# Nanobody Design Against a Solimonas Acyltransferase, One Step at a Time

The target is an acyltransferase from Solimonas, possibly one domain of it, and the binder is a nanobody, a single antibody domain. Every structure and every outcome described here is computed; nothing has been measured, and whether any of these designs really binds is unknown.

Target sequence: MVDARDPDAGRTGLTPPATALYGHAEYTQTALKLITRTHLRLCLFSPELDRRVWGHPGLVELLRAFALRSAHAEIRILVHRPQRIAQASHRLVELARRLPSRIRIREVSEERRSFLEEYVIGDELAVLRKRRHDDAEAQWYDHAPMEARRLRRRFDALWDESLPARELAELRI

Starting nanobody sequence: QVQLVESGGALVQPGGSLRLSCAASGFTLSDAINRWYRQAPGKEREWVAGMAIDPSLTSYEDSVKGRFTISRDDARNTVYLQMNSLKPEDTAVYYCNVPLDLDYWGQGTQVTVSS

The two are predicted to dock like this:
Amino acid sequence: MVDARDPDAGRTGLTPPATALYGHAEYTQTALKLITRTHLRLCLFSPELDRRVWGHPGLVELLRAFALRSAHAEIRILVHRPQRIAQASHRLVELARRLPSRIRIREVSEERRSFLEEYVIGDELAVLRKRRHDDAEAQWYDHAPMEARRLRRRFDALWDESLPARELAELRI
Amino acid sequence: QVQLVESGGALVQPGGSLRLSCAASGFTLSDAINRWYRQAPGKEREWVAGMAIDPSLTSYEDSVKGRFTISRDDARNTVYLQMNSLKPEDTAVYYCNVPLDLDYWGQGTQVTVSS
Repeated sequence: MVDARDPDAGRTGLTPPATALYGHAEYTQTALKLITRTHLRLCLFSPELDRRVWGHPGLVELLRAFALRSAHAEIRILVHRPQRIAQASHRLVELARRLPSRIRIREVSEERRSFLEEYVIGDELAVLRKRRHDDAEAQWYDHAPMEARRLRRRFDALWDESLPARELAELRI
Repeated sequence: QVQLVESGGALVQPGGSLRLSCAASGFTLSDAINRWYRQAPGKEREWVAGMAIDPSLTSYEDSVKGRFTISRDDARNTVYLQMNSLKPEDTAVYYCNVPLDLDYWGQGTQVTVSS
């Protein structure tokens, strides 16, 4: 049986302590930092895709620049209820419609809507997370390959079983 | 050395207003996140408001949103908390906080809202 205290987690050079963040302002500023440092893949699990953060104009512009700078750059987003997100305009959703091969949004199954966390993973190195997506407190891991890899495996498993968020893909003329 | 000094706490009636000040020395406030916390008797200290390094990015705990405003005067190296429509439940010691290499705290200033 694998001990919950992984021996590698206790070794020199392992995950530094998380930085506590409070409120959407600090969270948004840190998300900007994470995006700036990401080179290949950004993975976002965000149940409600909170507009105050993920609809912030400066953040969306950084995501656009990231998605366009490299042929290999990609953004994957998992949400709970795209129908609820589609009820109002959302700058990131609009960007994803213009860059559908680079920014992909999928809807988790109804069973997986019990996963209330939020997290962002940059290149399997940096992690920004909330234990619940509606919490004021968040945790920033500036360089945490073990934590990033753990969350990336969880994200990829959910991604592979999830369907395209069709309500968010429709253009409005 | 980093120092934070709060002032402006007072006894006020419900519906009143106060402005708290936090003067910083030993570093420049605009280079760091600026936060306000409060601690009511018998309760844990709770986050109230924050300003990111980008001063246009501010956020508030739900119970104070719309009533409290965080702001900063860079020339005075001072962060403020404007508190309007004060309620008895806002009674607490208010602390400013700056997270650098360690969390730095002021000594706190008492706000009492009572008729």

Residues are numbered sequentially along each chain, so the nanobody numbers do not follow an antibody scheme.

The site on the target is a short strand carrying Ala20 and Tyr22, a turn at Gly23, and a helix that presents His24, Ala25, Glu26 and Gln29. It mixes an aromatic ring, a small nonpolar patch, a negative charge and polar groups.

The starting nanobody meets it mostly with its first two binding loops, CDR1 and CDR2. In CDR1, the binder's Ile33 rests against Glu26, while Arg35 lies on Tyr22, forms a salt bridge with Glu26 and hydrogen-bonds to the backbone of Ala20. In CDR2, Ala52, Ile53 and Leu57 contact Gln29, Leu57 also reaches Ala25, and Ser59 sits against Gly23, His24 and Ala25. The framework residue Trp47 covers Tyr22 and Gly23. Another framework residue, Lys65, lies near the target's Arg52, a pairing of like charges.

Each design below changes one or two binder residues in the reference, meaning the best design so far.

## 1. I33T/T58I

The first design swaps Ile33 in CDR1 for threonine and Thr58 in CDR2 for isoleucine. The pair is predicted to be advantageous, and both mutations enter the reference. Thr33 still rests against the target's Glu26, as Ile33 did, and residue 58 stays at the edge of the interface, only grazing His24 and Ala25. A plausible reason is that a small polar side chain suits the charged Glu26 better than an oily one, but the two changes came together and the credit cannot be divided.

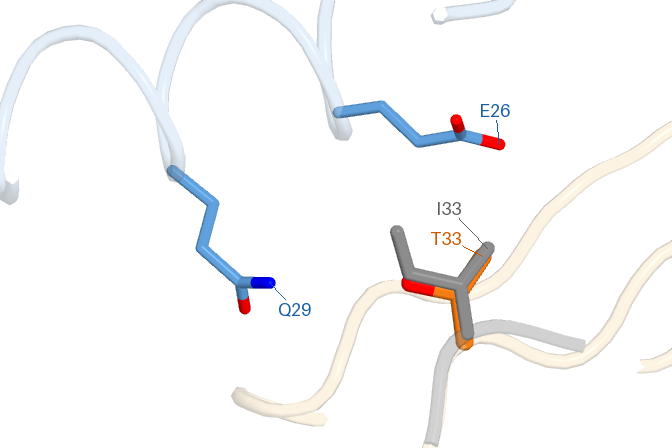
Close-up of I33T near the target's Glu26 and Gln29, with the old side chain in gray, the new one in orange and target residues in blue. Throughout, dashed lines are the polar contacts of just the one model drawn; the text goes by what most predictions agree on, which may be fewer bonds.

## 2. T33V/D54S

Here Thr33 becomes valine and Asp54, in CDR2, becomes serine. Predicted affinity is lower, so the reference stands. The listed contacts hardly move: Val33 still touches Glu26, and residue 54 still uses its backbone to hydrogen-bond with Gln29. Valine is close to threonine in size but lacks the hydroxyl group, so lost polarity beside Glu26 may contribute. The serine at 54 could equally share the blame.

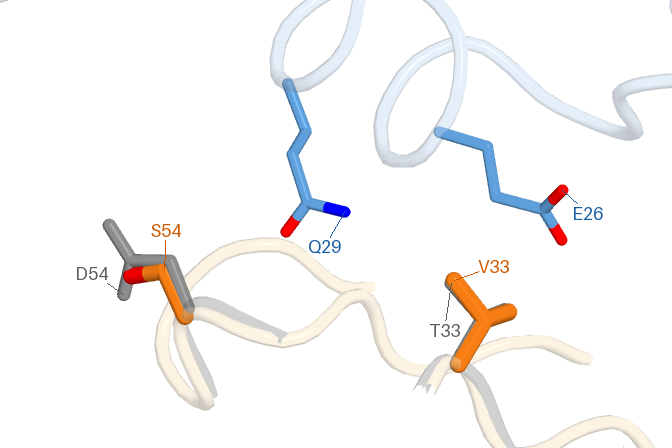
Close-up of T33V/D54S near Glu26 and Gln29, with the old binder laid onto the new pose.

## 3. A52S/S59L

This design puts serine at position 52 and leucine at position 59, both in CDR2. It is predicted to be severely damaging, and neither mutation is kept. In the reference, Ala52 lies against Gln29, while Ser59 touches Gly23, His24 and Ala25 and its side chain hydrogen-bonds to the backbone of Ala25. The model offers no reliable placement for the variant, so there are no new contacts to compare. Leucine cannot make the hydrogen bond that serine makes, which is one likely cost, though the change at 52 is mixed in.

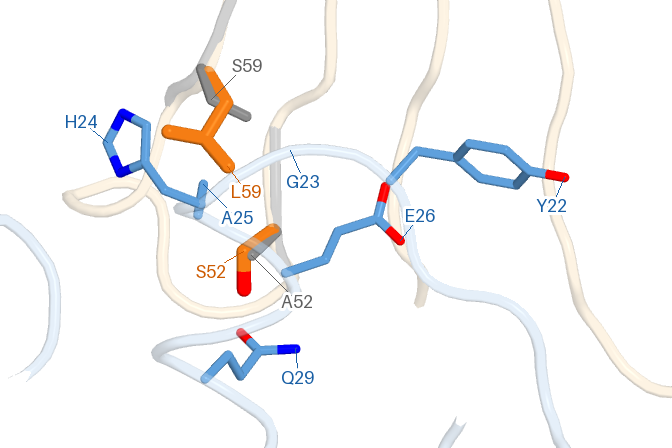
Close-up of A52S/S59L, laid onto the earlier design's pose, near target residues including Gly23, His24, Ala25 and Gln29.

## 4. A52G/L57F

Ala52 is now trimmed to glycine, and Leu57, also in CDR2, is enlarged to phenylalanine. Binding is predicted to diminish sharply, and the reference is unchanged. Before the change, Ala52 contacts Gln29, and Leu57 lies over Ala25, Thr28 and Gln29. Afterward the prediction settles on no dependable arrangement. One possibility is that the bulkier phenylalanine fits poorly where leucine sat, but glycine also removes a side chain from the interface, and this design cannot separate the two.

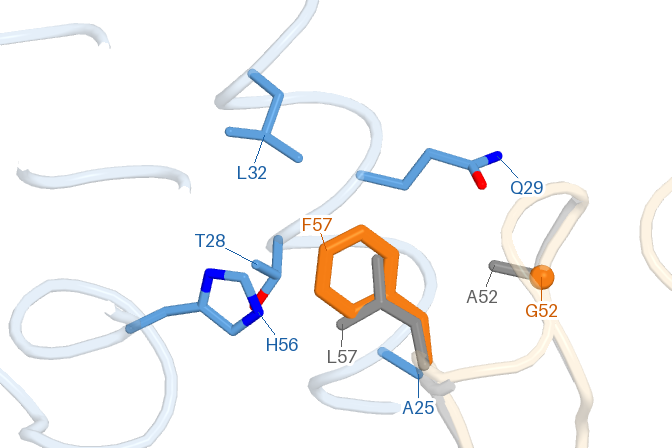
Close-up of A52G/L57F, laid onto the earlier design's pose, near Ala25, Thr28, Gln29, Leu32 and His56.

## 5. A52V/L102K

Position 52 changes again, this time to valine, alongside a leucine-to-lysine mutation at 102 in CDR3. The pair is predicted to boost binding, and both mutations join the reference. Where Ala52 met only Gln29, Val52 reaches Ala25, Glu26 and Gln29. That wider nonpolar contact is a reasonable explanation, and it comes even though Asp54 loses its backbone hydrogen bond to Gln29. Residue 102 has no steady contact with the target before or after, so any contribution from Lys102 remains unexplained.

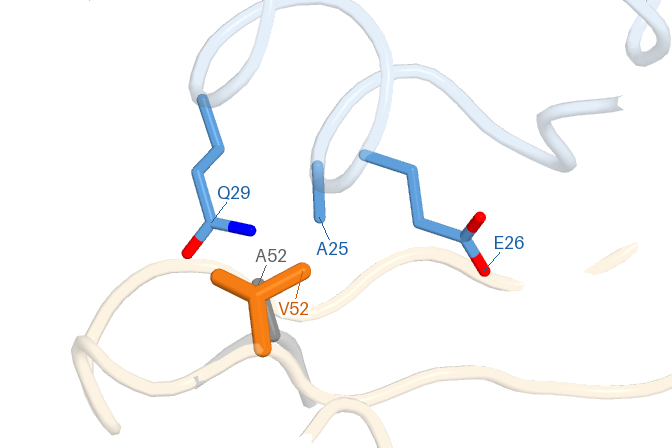
Close-up of A52V near Ala25, Glu26 and Gln29.

## 6. D54T/I58T

Asp54 becomes threonine, and Ile58 returns to the threonine of the starting design. Predicted affinity is higher, and both changes are carried forward. Thr54 hydrogen-bonds to Gln29 through its backbone, where Asp54 had only grazed that residue. The neighboring Pro55 now lies against Gln29 and Leu32, extending the contact along the target's helix. Position 58 gives something up, since Ile58 had a backbone hydrogen bond to His24 and Thr58 only brushes His24 and Ala25. The gains around 54 and 55 probably outweigh that loss, although neither mutation was tested alone.

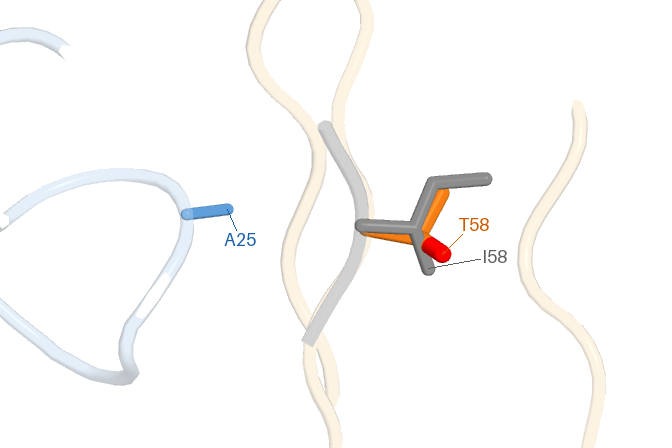
Close-up of I58T near Ala25.

## 7. V52N/S59Q

Valine 52 is replaced by asparagine and Ser59 by glutamine. The combination is predicted to be very harmful, and the reference keeps both original residues. Val52 had been covering Ala25, Glu26 and Gln29, while Ser59 contacted Gly23, His24 and Ala25 and hydrogen-bonded to the backbone of Ala25. No trustworthy pose emerges for the new pair. Asparagine is more polar than valine and may be a poor substitute against Ala25; glutamine's extra length is a second suspect.

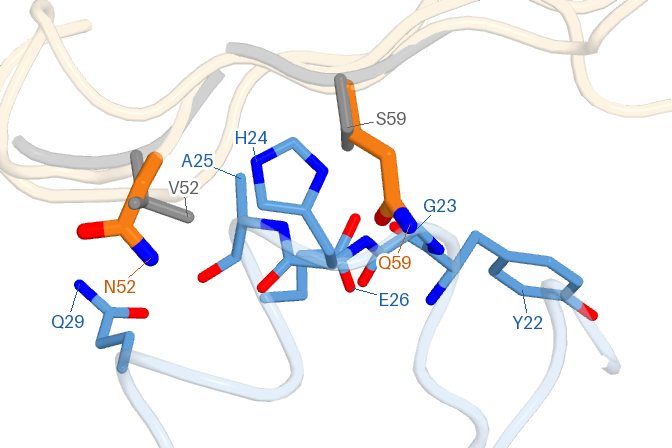
Close-up of V52N/S59Q, laid onto the earlier design's pose, near target residues including His24, Ala25, Glu26 and Gln29.

## 8. L29F

A single mutation turns Leu29, in CDR1, into phenylalanine. It is predicted to be helpful, and Phe29 becomes part of the reference. Neither the old side chain nor the new one has a steady contact with the target, so the contacts do not explain the gain. An indirect effect, such as a change in how the binder's own loop is supported, is possible but not shown.

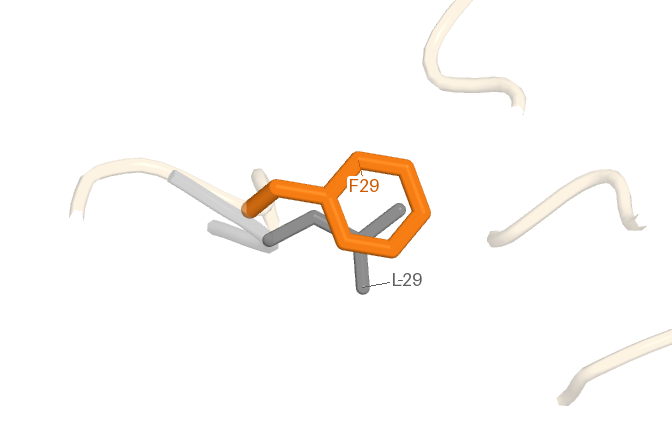
Close-up of L29F, with no target residue close enough to be drawn.

## 9. R35K/S59T

Arg35 becomes lysine and Ser59 becomes threonine. This design is predicted to diminish binding, so the reference remains. In the reference, Arg35 lies on Tyr22 and forms a salt bridge with Glu26, and Ser59 holds its place beside Gly23, His24 and Ala25. The new model places the nanobody differently: Lys35 pairs with the target's Asp160, while Thr59 sits against Ala157 and Glu161 and its side chain hydrogen-bonds to the backbone of Ala157. The two mutations together seem to favor another way of docking, which says little about how Thr59 would behave at the original site.

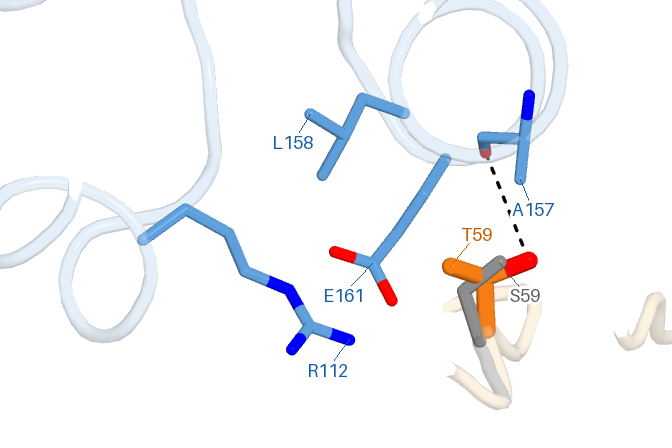
Close-up of S59T near Arg112, Ala157, Leu158 and Glu161, with the old binder laid onto the new pose.

## 10. R35K

Now the lysine at 35 is tried alone. Predicted affinity is far lower, and Arg35 stays. The model gives no firm placement for the variant, so what can be described is what arginine was doing: covering the ring of Tyr22 and pairing with the negative charge of Glu26. Lysine keeps the positive charge, but it lacks arginine's broad, flat charged group. That difference may explain why preserving the charge is not enough.

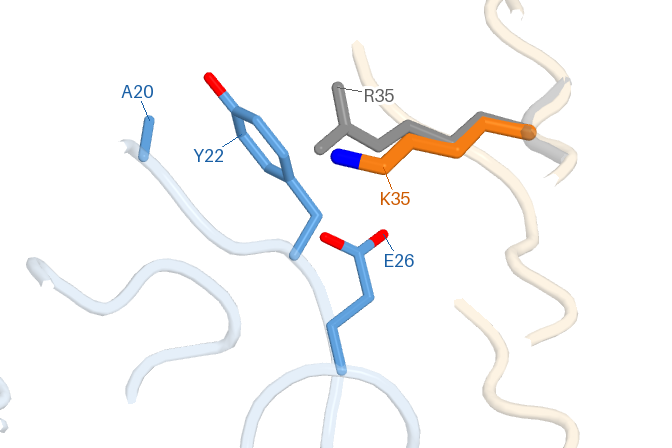
Close-up of R35K, laid onto the earlier design's pose, near Ala20, Tyr22 and Glu26.

## 11. V52T/T58K

Threonine replaces Val52, and lysine replaces Thr58. The design is predicted to be damaging, and the reference is retained. Thr52 keeps the contacts with Ala25, Glu26 and Gln29 and adds a hydrogen bond to Gln29. Ile53, Thr54 and Leu57 also gain interactions with that residue. Against this, position 58 loses its backbone hydrogen bond to His24, Trp47 leaves Ala136, and Pro55 leaves Gln29 and Leu32. The extra polar contacts with Gln29 apparently do not repay the packing lost elsewhere.

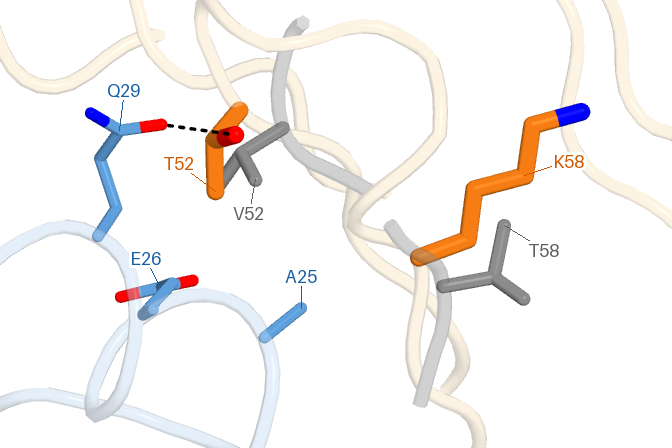
Close-up of V52T/T58K near Ala25, Glu26 and Gln29.

## 12. V52I/P55R

Val52 grows into isoleucine while Pro55 becomes arginine. Binding is predicted to fall steeply, and neither mutation is adopted. Ile52 touches the same three residues that Val52 did, Ala25, Glu26 and Gln29. The visible losses lie farther along CDR2. Pro55 had rested on Gln29, Leu32 and His56, and Arg55 has no steady contact at all; Thr54 loses its backbone hydrogen bond to Gln29, and Leu57 loses Thr28 and His56. A long, charged side chain is probably a poor replacement for compact proline beside Leu32, although isoleucine has not been cleared.

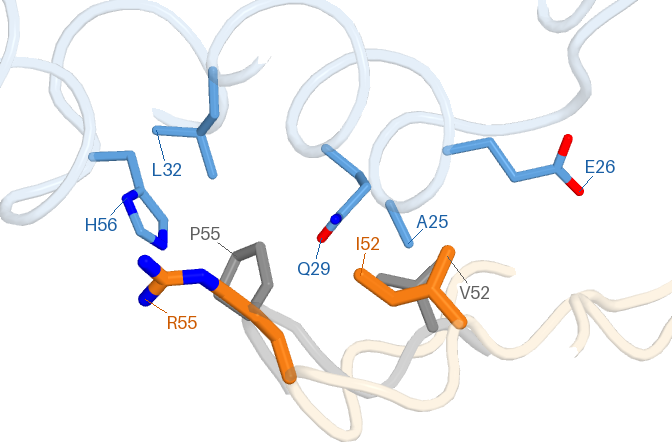
Close-up of V52I/P55R near Ala25, Glu26, Gln29, Leu32 and His56.

## 13. S59L

Ser59 is changed to leucine with nothing else altered. The mutation is predicted to be highly damaging, and serine is kept. Ser59 touches Gly23, His24 and Ala25, and its side chain hydrogen-bonds to the backbone of Ala25; the variant has no dependable pose. Leucine is larger and cannot form that bond, which likely accounts for much of the loss. The result also shows that S59L could have been enough to spoil the earlier A52S/S59L design, without clearing A52S.

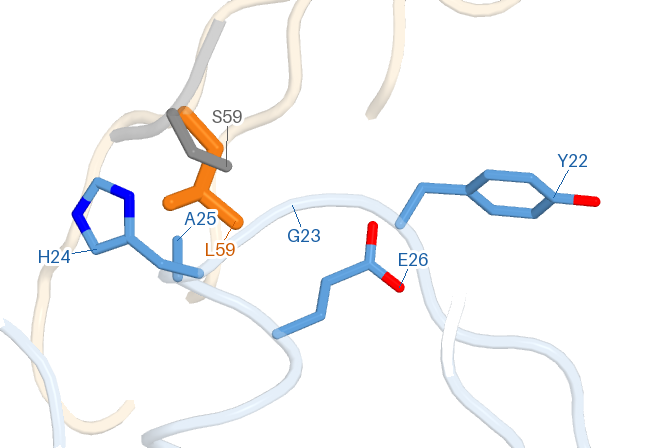
Close-up of S59L, laid onto the earlier design's pose, near Tyr22, Gly23, His24, Ala25 and Glu26.

## 14. I53T/T54V

Two neighbors in CDR2 change together, Ile53 to threonine and Thr54 to valine. The pair is predicted to be tolerated, with affinity about level, so the reference stays as it was. Residue 53 only grazes Gln29 in either form, and residue 54 keeps its backbone hydrogen bond to Gln29. Because that bond does not come from the side chain, it can plausibly survive the swap. The one listed loss is Leu57's contact with His56.

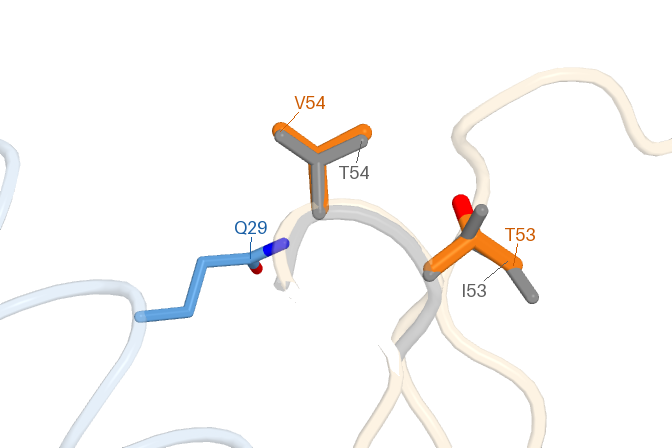
Close-up of I53T/T54V near Gln29.

## 15. L57F/T58L

Phenylalanine returns at position 57, now with leucine at 58. The design is predicted to be strongly harmful, and Leu57 and Thr58 remain. Leu57 had been lying against Ala25, Thr28 and His56, and Thr58 had a backbone hydrogen bond to His24. The model no longer places either residue reliably. This is the second poor pairing to include L57F, which hints that the larger aromatic ring does not suit this spot, but a different partner each time leaves the point unproven.

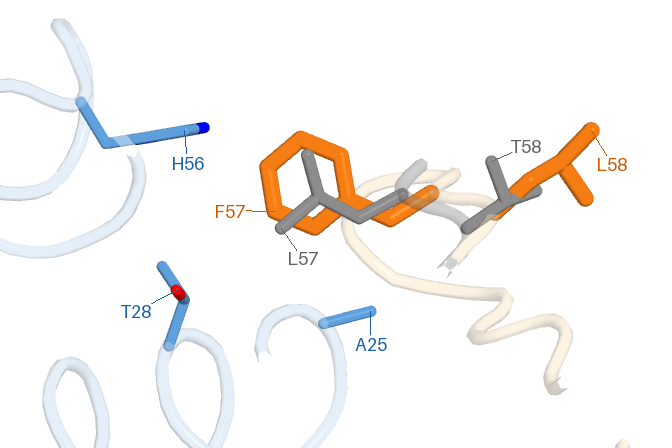
Close-up of L57F/T58L near Ala25, Thr28 and His56.

## 16. T33K/V52L

Lysine takes the place of Thr33, and leucine the place of Val52. Predicted affinity is much lower, and the reference holds. On paper, a positive charge beside Glu26 looks attractive, and Lys33 does touch that residue. Leu52 also keeps Val52's contacts with Ala25, Glu26 and Gln29. What disappears is nearby: Pro55 loses Leu32 and His56, and Leu57 loses Thr28. Both new side chains are larger than the old ones, so crowding may have shifted the loop, but the contacts cannot say which is responsible.

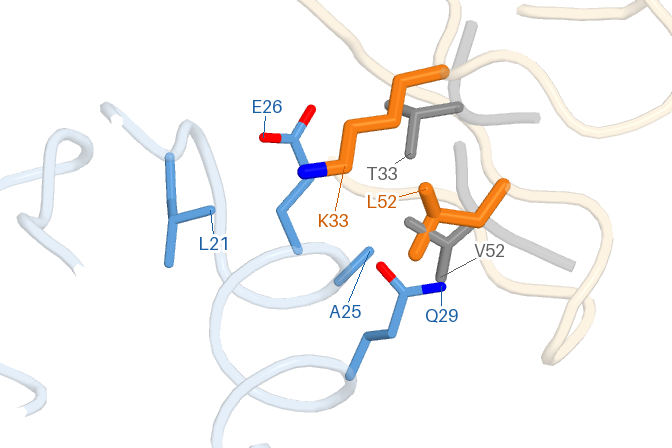
Close-up of T33K/V52L near Leu21, Ala25, Glu26 and Gln29.

## 17. V52F/T54V

The last design places phenylalanine at 52 and valine at 54. It is predicted to be severely harmful, and neither mutation is kept. Val52 had covered Ala25, Glu26 and Gln29, and Thr54 had bonded to Gln29 through its backbone; the variant yields no dependable pose. Since T54V was tolerated alongside I53T, the bulky phenylalanine is the likelier problem, though it was never tested alone.

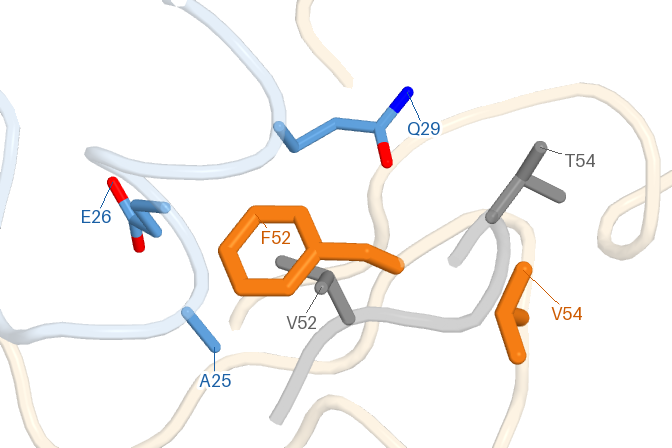
Close-up of V52F/T54V near Ala25, Glu26 and Gln29.

## The final design

The overall best is the reference reached with L29F. It differs from the starting nanobody by L29F, I33T, A52V, D54T and L102K, and its predicted affinity is far higher than the start's.

Final nanobody sequence: QVQLVESGGALVQPGGSLRLSCAASGFTFSDATNRWYRQAPGKEREWVAGMVITPSLTSYEDSVKGRFTISRDDARNTVYLQMNSLKPEDTAVYYCNVPLDKDYWGQGTQVTVSS

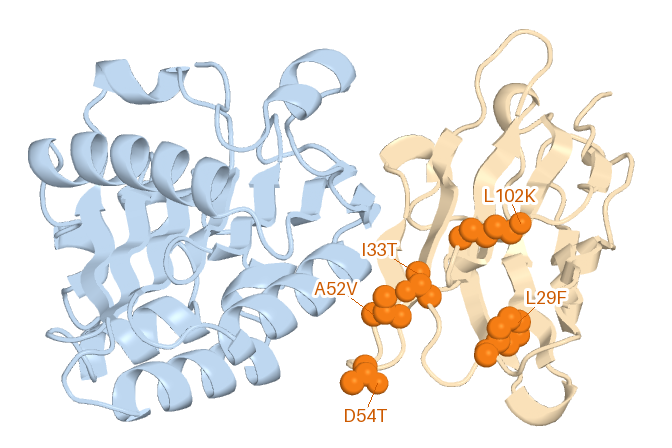
The whole final complex, with the target in pale blue, the binder in pale orange and the side chains that differ from the start shown as orange spheres.

## What this target wants from a binder

The predictions favor a compact CDR2 lying along the target's helix, anchored by an arginine from CDR1. The firmest lessons come from mutations tested alone. Position 35 wants arginine, which both covers Tyr22 and pairs with Glu26; lysine is not an adequate stand-in. Position 59 wants a small side chain that can hydrogen-bond to the backbone of Ala25. Serine does this, and leucine is to be avoided. Phenylalanine at 29 also helps by itself, for reasons the contacts do not show.

Other lessons are more tentative because mutations came in pairs. Position 52 favors valine, a modest nonpolar side chain against Ala25, Glu26 and Gln29. Smaller, more polar and bulkier replacements all appeared in losing pairs. Position 33 seems to suit threonine beside Glu26, with valine and lysine both faring poorly in company. Leucine at 57 and proline at 55 look worth keeping for their contacts with the helix and His56, while phenylalanine at 57 and arginine at 55 look risky.

Positions 53 and 54 appear more forgiving, provided that the backbone hydrogen bond from 54 to Gln29 survives. Position 58 accepted both threonine and isoleucine in improving pairs, but lysine and leucine appeared only in losing ones. Trp47, which covers Tyr22, Gly23 and Ala136, was never varied, and neither was Lys65, whose charge still sits near the target's Arg52. The broad advice is to keep the arginine anchor, fill the helix contact with modest side chains, and avoid adding bulk or giving up the hydrogen bond at 59.